# Nanobody edits against a cupin domain protein

The target was the Cupin type-2 domain-containing protein.

Target sequence: MRPEYGVLVCRLLEHLPKPVATGFGTSIVEVVPGGAVDLHSHHEHELWVLISGSGLFEADGQTTPVTGTMLFYIAPHQMHAIRNTDPEISLNFLSMWWD

Starting nanobody, numbered sequentially along the chain: EVQLLESGGGEVQPGGSLRLSCAASGFTISRAYMSWYRQAPGKQREWVSTIRSGFPIAYAESVKGRFTISRDNAKNTLYLQMSSLRAEDTAVYYCAAHLIGPYGLVVVIGGFNAYWGQGTLVTVKP

Predicted starting complex, target first:
Amino acid sequence: MRPEYGVLVCRLLEHLPKPVATGFGTSIVEVVPGGAVDLHSHHEHELWVLISGSGLFEADGQTTPVTGTMLFYIAPHQMHAIRNTDPEISLNFLSMWWD
Amino acid sequence: EVQLLESGGGEVQPGGSLRLSCAASGFTISRAYMSWYRQAPGKQREWVSTIRSGFPIAYAESVKGRFTISRDNAKNTLYLQMSSLRAEDTAVYYCAAHLIGPYGLVVVIGGFNAYWGQGTLVTVKP
Repeated sequence: MRPEYGVLVCRLLEHLPKPVATGFGTSIVEVVPGGAVDLHSHHEHELWVLISGSGLFEADGQTTPVTGTMLFYIAPHQMHAIRNTDPEISLNFLSMWWD
Repeated sequence: EVQLLESGGGEVQPGGSLRLSCAASGFTISRAYMSWYRQAPGKQREWVSTIRSGFPIAYAESVKGRFTISRDNAKNTLYLQMSSLRAEDTAVYYCAAHLIGPYGLVVVIGGFNAYWGQGTLVTVKP
């Protein structure tokens, strides 16, 4: 487990009773109050779908507030981050990634 | 064609006020995720405020309590009322829109799928 500030990751496919070859990974990600997924990039395509909470999404130097029903597509090698700016409520999102 | 046209910028003394306007065409602003951004010389564009029907209005910490975002749906126009202006508020201010799709979905693809205006310059004198 990589140390991340206030980030809890539940990898969903690991909880299936038998291995399933899907071609993608998926997790529920929780960012606790004041926590963040720090700015980074990777080779995979990635989608984030907001489940609950609010915060600020950053990609390529641009900040977008996170609220309501939102889908974020993150291209290969695109720098991205998300921060929970709420003092009390966790930010939760579904993450999916593939090559 | 979606177009956004900002106006209302100018020079102002510290502590002064300005109201920026963003006239929208090609879509109905009440059905959009509308934002103000600003870019100071030599800096990255930063988010200022966002309005979306059914959700709390959001502000960057640097402007909270001094700026008010609003809209007039009949005029299809977004506003930013700025007060208690400071030198660090000097920037080109941009109006931005993300259209709201089915089921209230807003799709964000980096910074590439927003519609942007040309900007209006606000200068706060020393």

All structures and binding outcomes here were computed by a structure prediction model, and none was measured experimentally.

## The CDR3 strand and CDR2

The first round changed the binder's Val106 to Gln in CDR3, and predicted binding was weaker. Valine had rested against target Met70 while its backbone hydrogen-bonded to those of Thr69 and Leu71. The variant could not be placed reliably, perhaps because a longer side chain disturbed this pairing. The starting design remained the template, the best so far and the base for further edits.

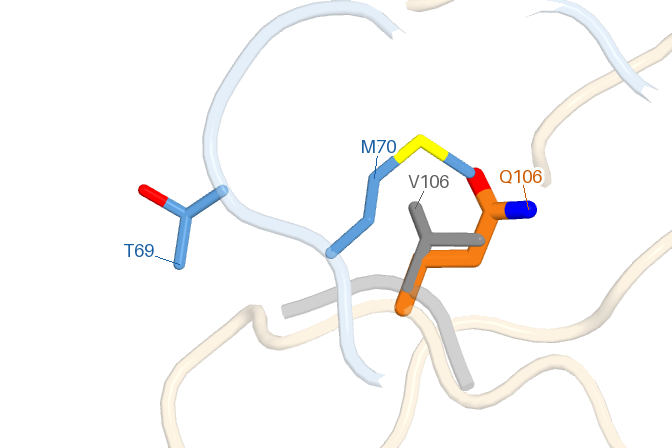
Val106 to Gln beside Thr69 and Met70, with the old side chain gray, the new one orange and target residues blue. Here and below, any dashes link polar atoms that lie close in one sampled model; some don't hold up in repeat predictions, and the text doesn't count them.

Changing Phe55 to Glu and Ala58 to Leu in CDR2 gave a better predicted binder. Phe55 had lain against target Thr67 and Gly68; glutamate kept the Gly68 contact and hydrogen-bonded to Thr67. Leu58 also reached Thr67, where alanine had lacked a steady partner. The binder's Arg52 gained contact with target Gly68 and a hydrogen bond to the Thr69 backbone. Either edit could have been responsible, and both entered the template.

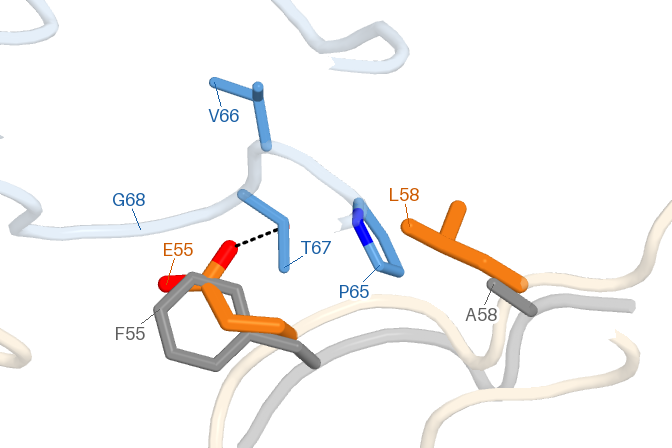
Phe55 to Glu and Ala58 to Leu, with target Pro65 through Gly68.

## Either side of the CDR3 strand

Gly111 to Tyr in CDR3 was computed to be unfavorable. Glycine had grazed target Ala59, Asp60, Gln62 and Gln78, whereas tyrosine made no lasting contact. The loop may have needed glycine's small size or flexibility.

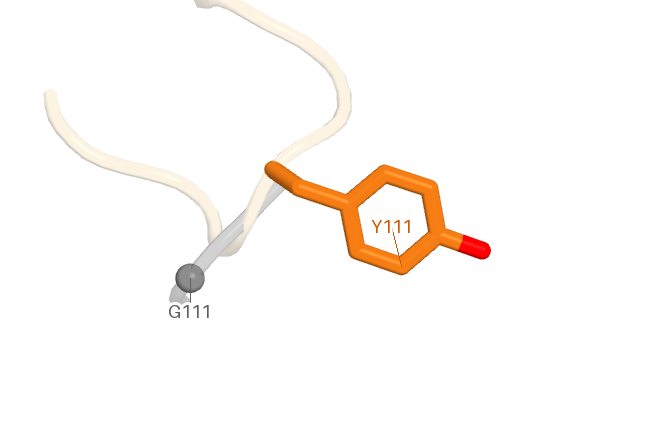
Gly111 to Tyr, with the old binder overlaid on the new pose.

With Gly104 to Tyr and Leu105 to His in CDR3, predicted binding was far weaker. Gly104 had skimmed target Thr69, and Leu105 had packed against Thr69 and Met70. No trustworthy pose emerged, so added bulk at 104 and lost hydrophobic packing at 105 were only possible causes.

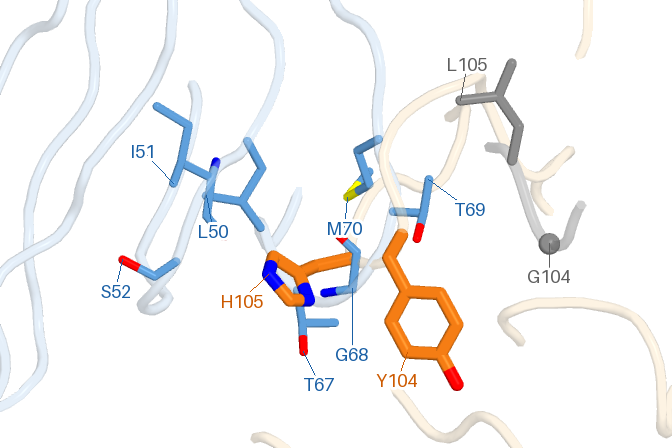
Gly104 to Tyr and Leu105 to His, overlaid on the earlier pose near target Leu50 through Ser52 and Thr67 through Met70.

Ile29 to Val in CDR1, together with Phe112 to Asn in CDR3, strengthened predicted binding, and both were carried forward. Position 29 had no steady target contact before or after, while 112 traded a faint touch on target Asp60 for one on Gln62. These contacts did not explain the gain.

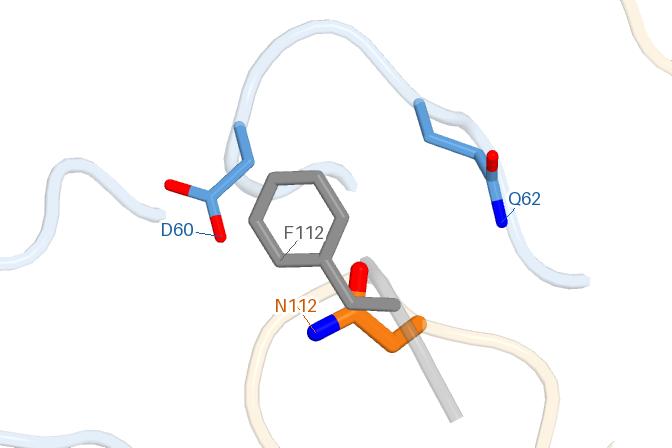
Phe112 to Asn, near target Asp60 and Gln62.

## Along the target's Gln62 to Leu71 stretch

The next round changed the binder's Val106 to Arg and produced a much poorer predicted binder. Valine's backbone pairing and its contact with target Met70 gave way to an uncertain pose. A long, charged side chain probably suited this nonpolar neighbor badly.

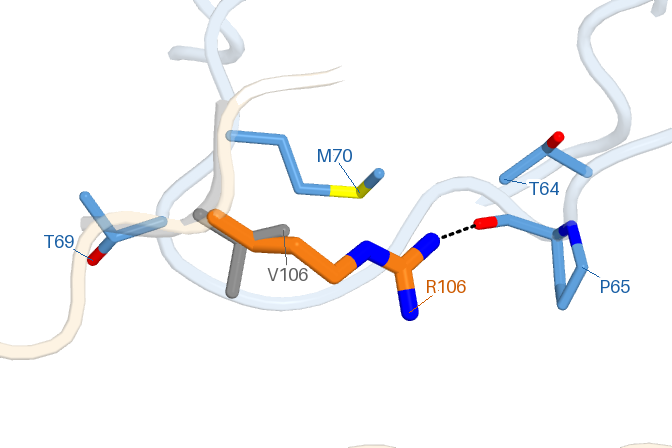
Val106 to Arg, with target Thr64, Pro65, Thr69 and Met70.

Leu58 to Asn and Asn112 to Leu in the binder were computed to be strongly unfavorable together. Position 58 lost its packing against target Thr67, and 112 its light touch on Gln62. Losing Leu58 seemed the more direct cause, but the edits were not tested separately.

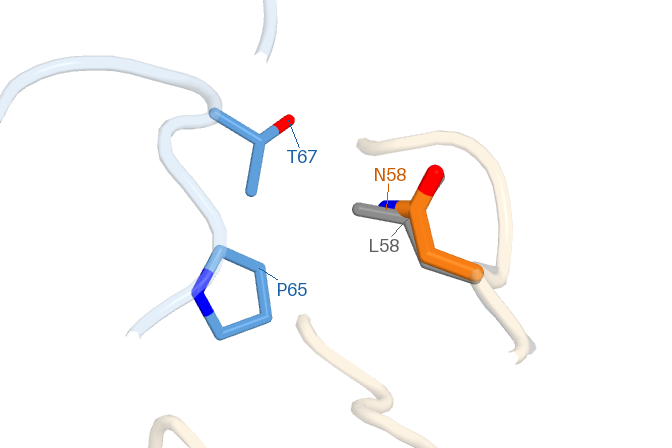
Leu58 to Asn, beside target Pro65 and Thr67.

Pairing Gly111 to Phe with Asn113 to Tyr in CDR3 weakened predicted binding. In this template, the Gly111 backbone hydrogen-bonded to target Gln62. The Phe111 backbone bonded to Asp60 instead, and the residue packed against Gln62 and Thr63. Position 113 shifted its glancing contact from target Gln62 to Pro65. The binder's Tyr37 and Trp116 both lost contact with Gln62, which may have outweighed the new packing.

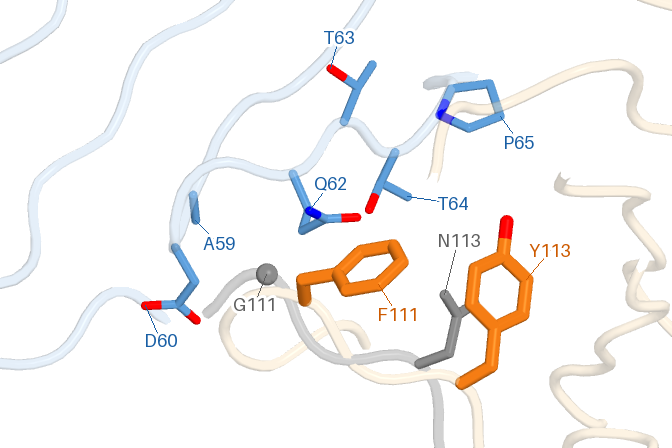
Gly111 to Phe and Asn113 to Tyr, with target Asp60, Gln62, Thr63 and Pro65.

Val106 to Lys with Gly111 to Asn, both in CDR3, made a far poorer predicted binder. The template's contacts with target Met70 and Gln62 could not be followed, because the variant had no dependable pose. The result resembled that for arginine at 106, though Asn111 may have contributed.

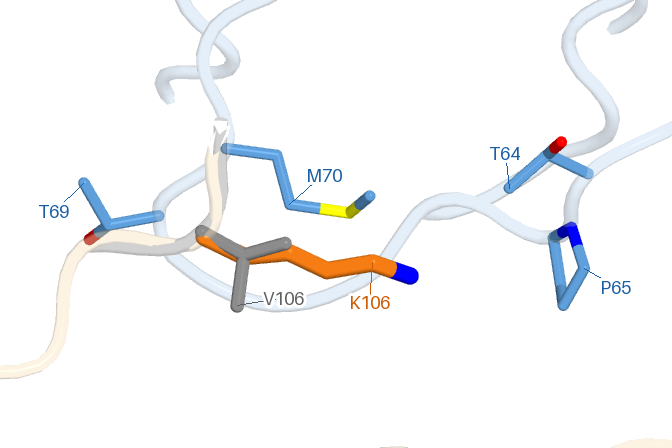
Val106 to Lys, with target Thr64, Pro65, Thr69 and Met70.

After the binder edits Glu55 to Ser and Leu105 to Tyr, predicted binding was much weaker. The shorter serine only brushed target Thr67 and Gly68, without glutamate's hydrogen bond. Tyr105 still lay against Thr69 and Met70, but the binder's Val107 came away from target Leu71. Either the lost bond or a strand nudged by the larger ring could have mattered.

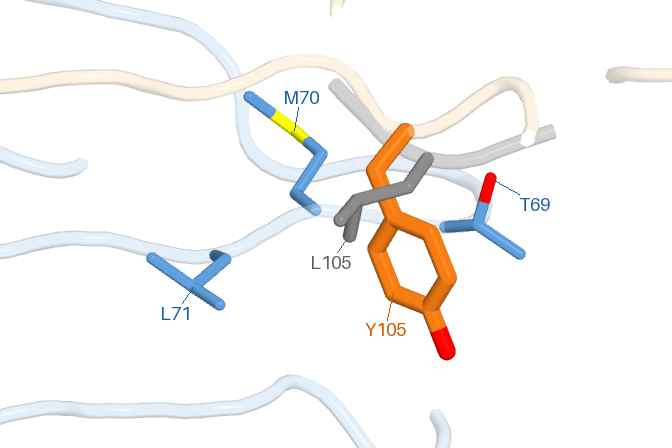
Leu105 to Tyr, beside target Thr69, Met70 and Leu71.

Changing the binder's Leu58 to Ile and Gly111 to Asn was computed to be unfavorable. Isoleucine kept the contact with target Thr67 and added Pro65, while Asn111 lost the backbone hydrogen bond to Gln62 and only grazed it. That pattern pointed toward position 111 without isolating it.

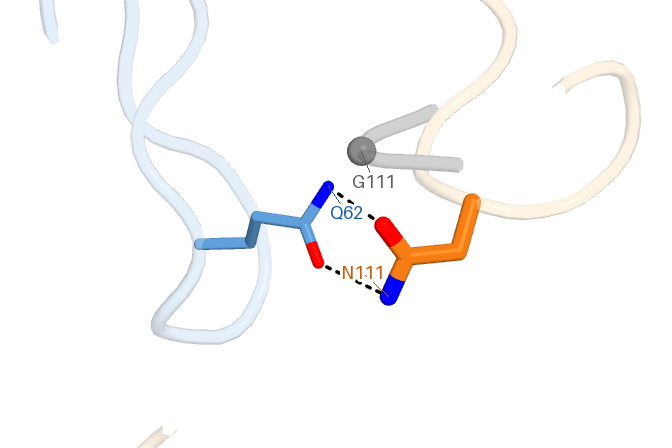
Gly111 to Asn near target Gln62, with the old binder overlaid on the new pose.

## Around the target's Thr67 loop and Met70

Glu55 to Gln in CDR2 left predicted binding about the same, so the template kept glutamate. Glutamine preserved the hydrogen bond to target Thr67 and the Gly68 contact, adding packing on Thr67 and a bond to the Gly68 backbone. The negative charge appeared dispensable, and the extra contacts brought no evident benefit.

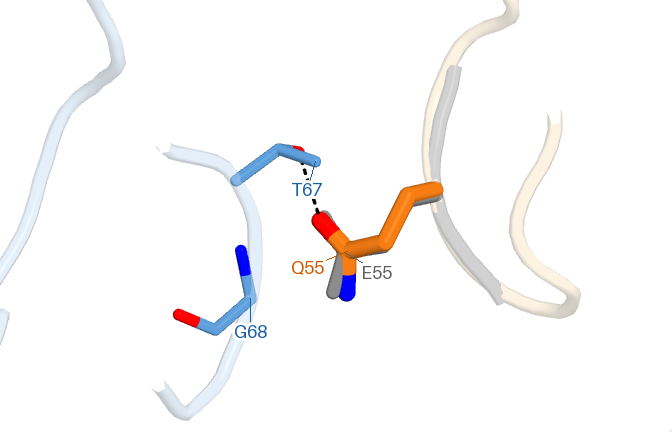
Glu55 to Gln, beside target Thr67 and Gly68.

A round combining Arg52 to Gln in CDR2 with Val106 to Tyr in CDR3 gave much weaker predicted binding. Arg52 had hydrogen-bonded to the backbones of target Thr67 and Thr69, next to where Val106 paired with Thr69 and Leu71. The variant's placement was uncertain, plausibly because neighboring anchors were altered at once.

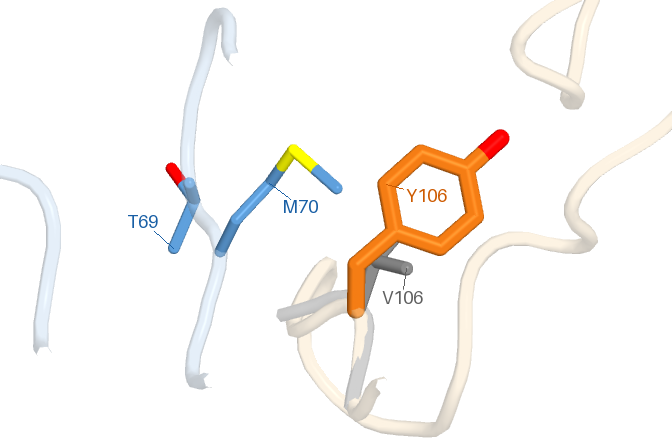
Val106 to Tyr, beside target Thr69 and Met70.

Tyr33 to Leu in CDR1 yielded a better predicted binder, which became the template. Leucine kept tyrosine's packing against target Met70 but gave up its hydrogen bond to the Pro65 backbone. Elsewhere, the binder's Arg45 gained a hydrogen bond to target Gln62, and Leu58 reached target Ser54. Binder residues Tyr37 and Trp116 left Gln62, and Glu55 lost its bond to Thr67. A smaller hydrophobic side chain may have let the surfaces settle into a better fit.

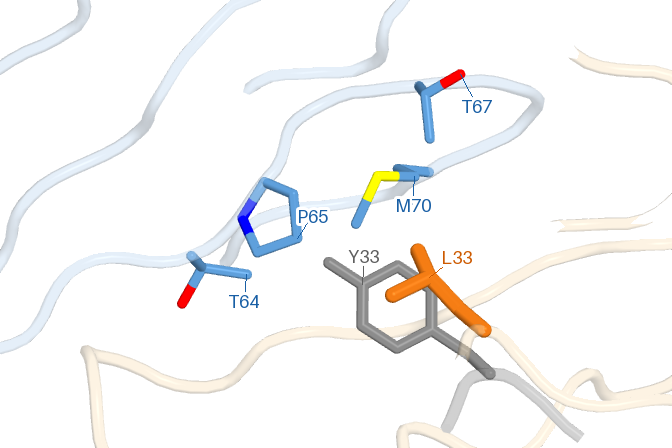
Tyr33 to Leu, with target Thr64, Pro65, Thr67 and Met70.

## The target's strands at Gln62, Pro65 and Leu71

Thr50 to Asn in CDR2, with Gly111 to Glu in CDR3, was computed to be unfavorable. Position 50 stayed against target Pro65, and Glu111 packed on Gln62, which glycine now only skimmed. The binder's Leu33 gained contacts with target Pro65 and Thr67, as did Ile109 with target Tyr73. However, binder Leu58 left Thr67 and Gly110 lost its backbone pairing with Tyr73, which may have cost more.

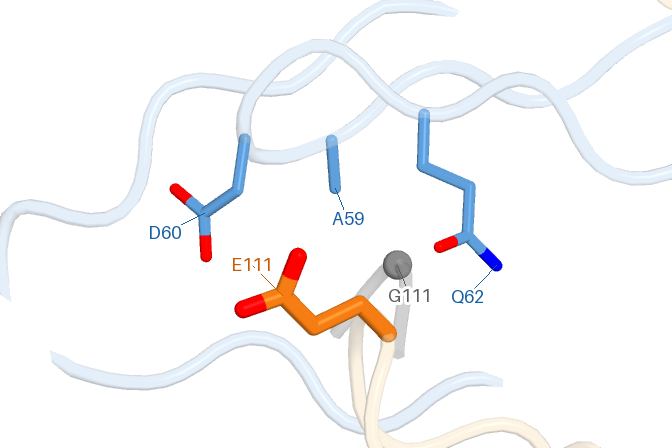
Gly111 to Glu, near target Ala59, Asp60 and Gln62.

With Thr50 to Val and Arg52 to Gln in CDR2, predicted binding was weaker. Valine retained the contact with target Pro65, but glutamine merely brushed Thr67 and Gly68, losing arginine's bonds to the loop backbone. The binder's Leu33 also left target Met70, and Leu58 left target Ser54 and Thr67. Arginine's reach and hydrogen-bond donors were probably missed, though valine could have shared the blame.

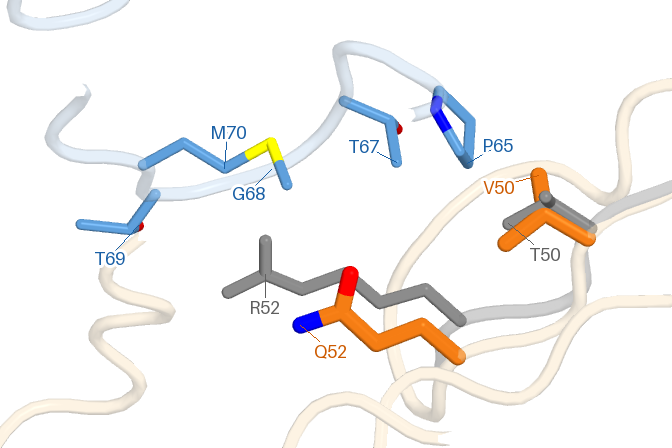
Thr50 to Val and Arg52 to Gln, with target Pro65 and Thr67 through Met70.

Changing Val107 to Phe and Gly111 to Ser in CDR3 made a poorer predicted binder. Phenylalanine kept valine's contact with target Leu71 and added Tyr73. Serine packed against target Gln62, which lost its hydrogen bond to the binder's Arg45. Even a small side chain at 111 may have interfered there, although an effect of Phe107 could not be excluded.

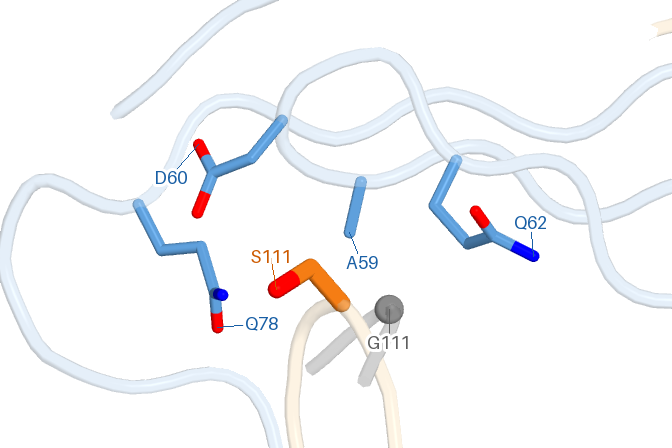
Gly111 to Ser, near target Ala59, Asp60, Gln62 and Gln78.

## The whole interface

The best design carried Ile29 to Val, Tyr33 to Leu, Phe55 to Glu, Ala58 to Leu and Phe112 to Asn. Its modelled interface was confident, and its predicted binding was far stronger than the starting design's.

Final sequence: EVQLLESGGGEVQPGGSLRLSCAASGFTVSRALMSWYRQAPGKQREWVSTIRSGEPILYAESVKGRFTISRDNAKNTLYLQMSSLRAEDTAVYYCAAHLIGPYGLVVVIGGNNAYWGQGTLVTVKP

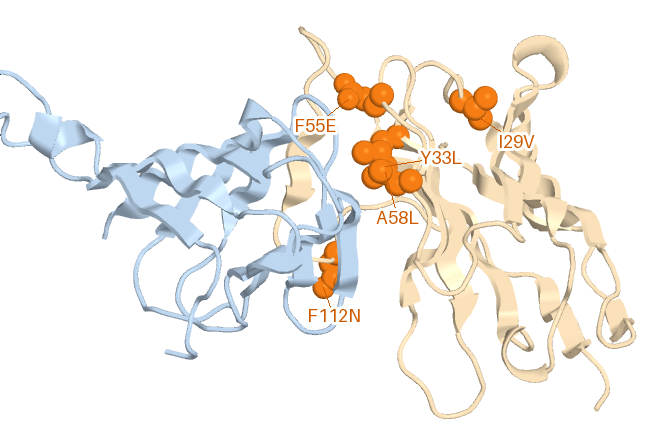
The final complex, with the target pale blue, the binder pale orange and side chains that differ from the start as orange spheres.

The predictions favored a CDR3 strand whose Val106, Val108 and Gly110 paired with the backbone of target Thr69, Leu71 and Tyr73, supported by nonpolar Leu105 and Val107. Around the target's Thr67 loop and Met70, they favored leucine at binder positions 33 and 58, arginine at 52, and glutamate or glutamine at 55. The binder's Trp47 and Thr50 covered target Pro65, while its Tyr37 and Arg45 hydrogen-bonded to target Thr63 and Gln62, respectively.

The clearest things to avoid were longer or bulkier side chains at binder position 106 and replacing Gly111, although most evidence at 111 came from paired edits. Pairs that put a ring at 105 or glutamine at 52 also fared poorly. Overall, the predictions favored preserving the backbone pairing and compact hydrophobic packing over simply adding contacts.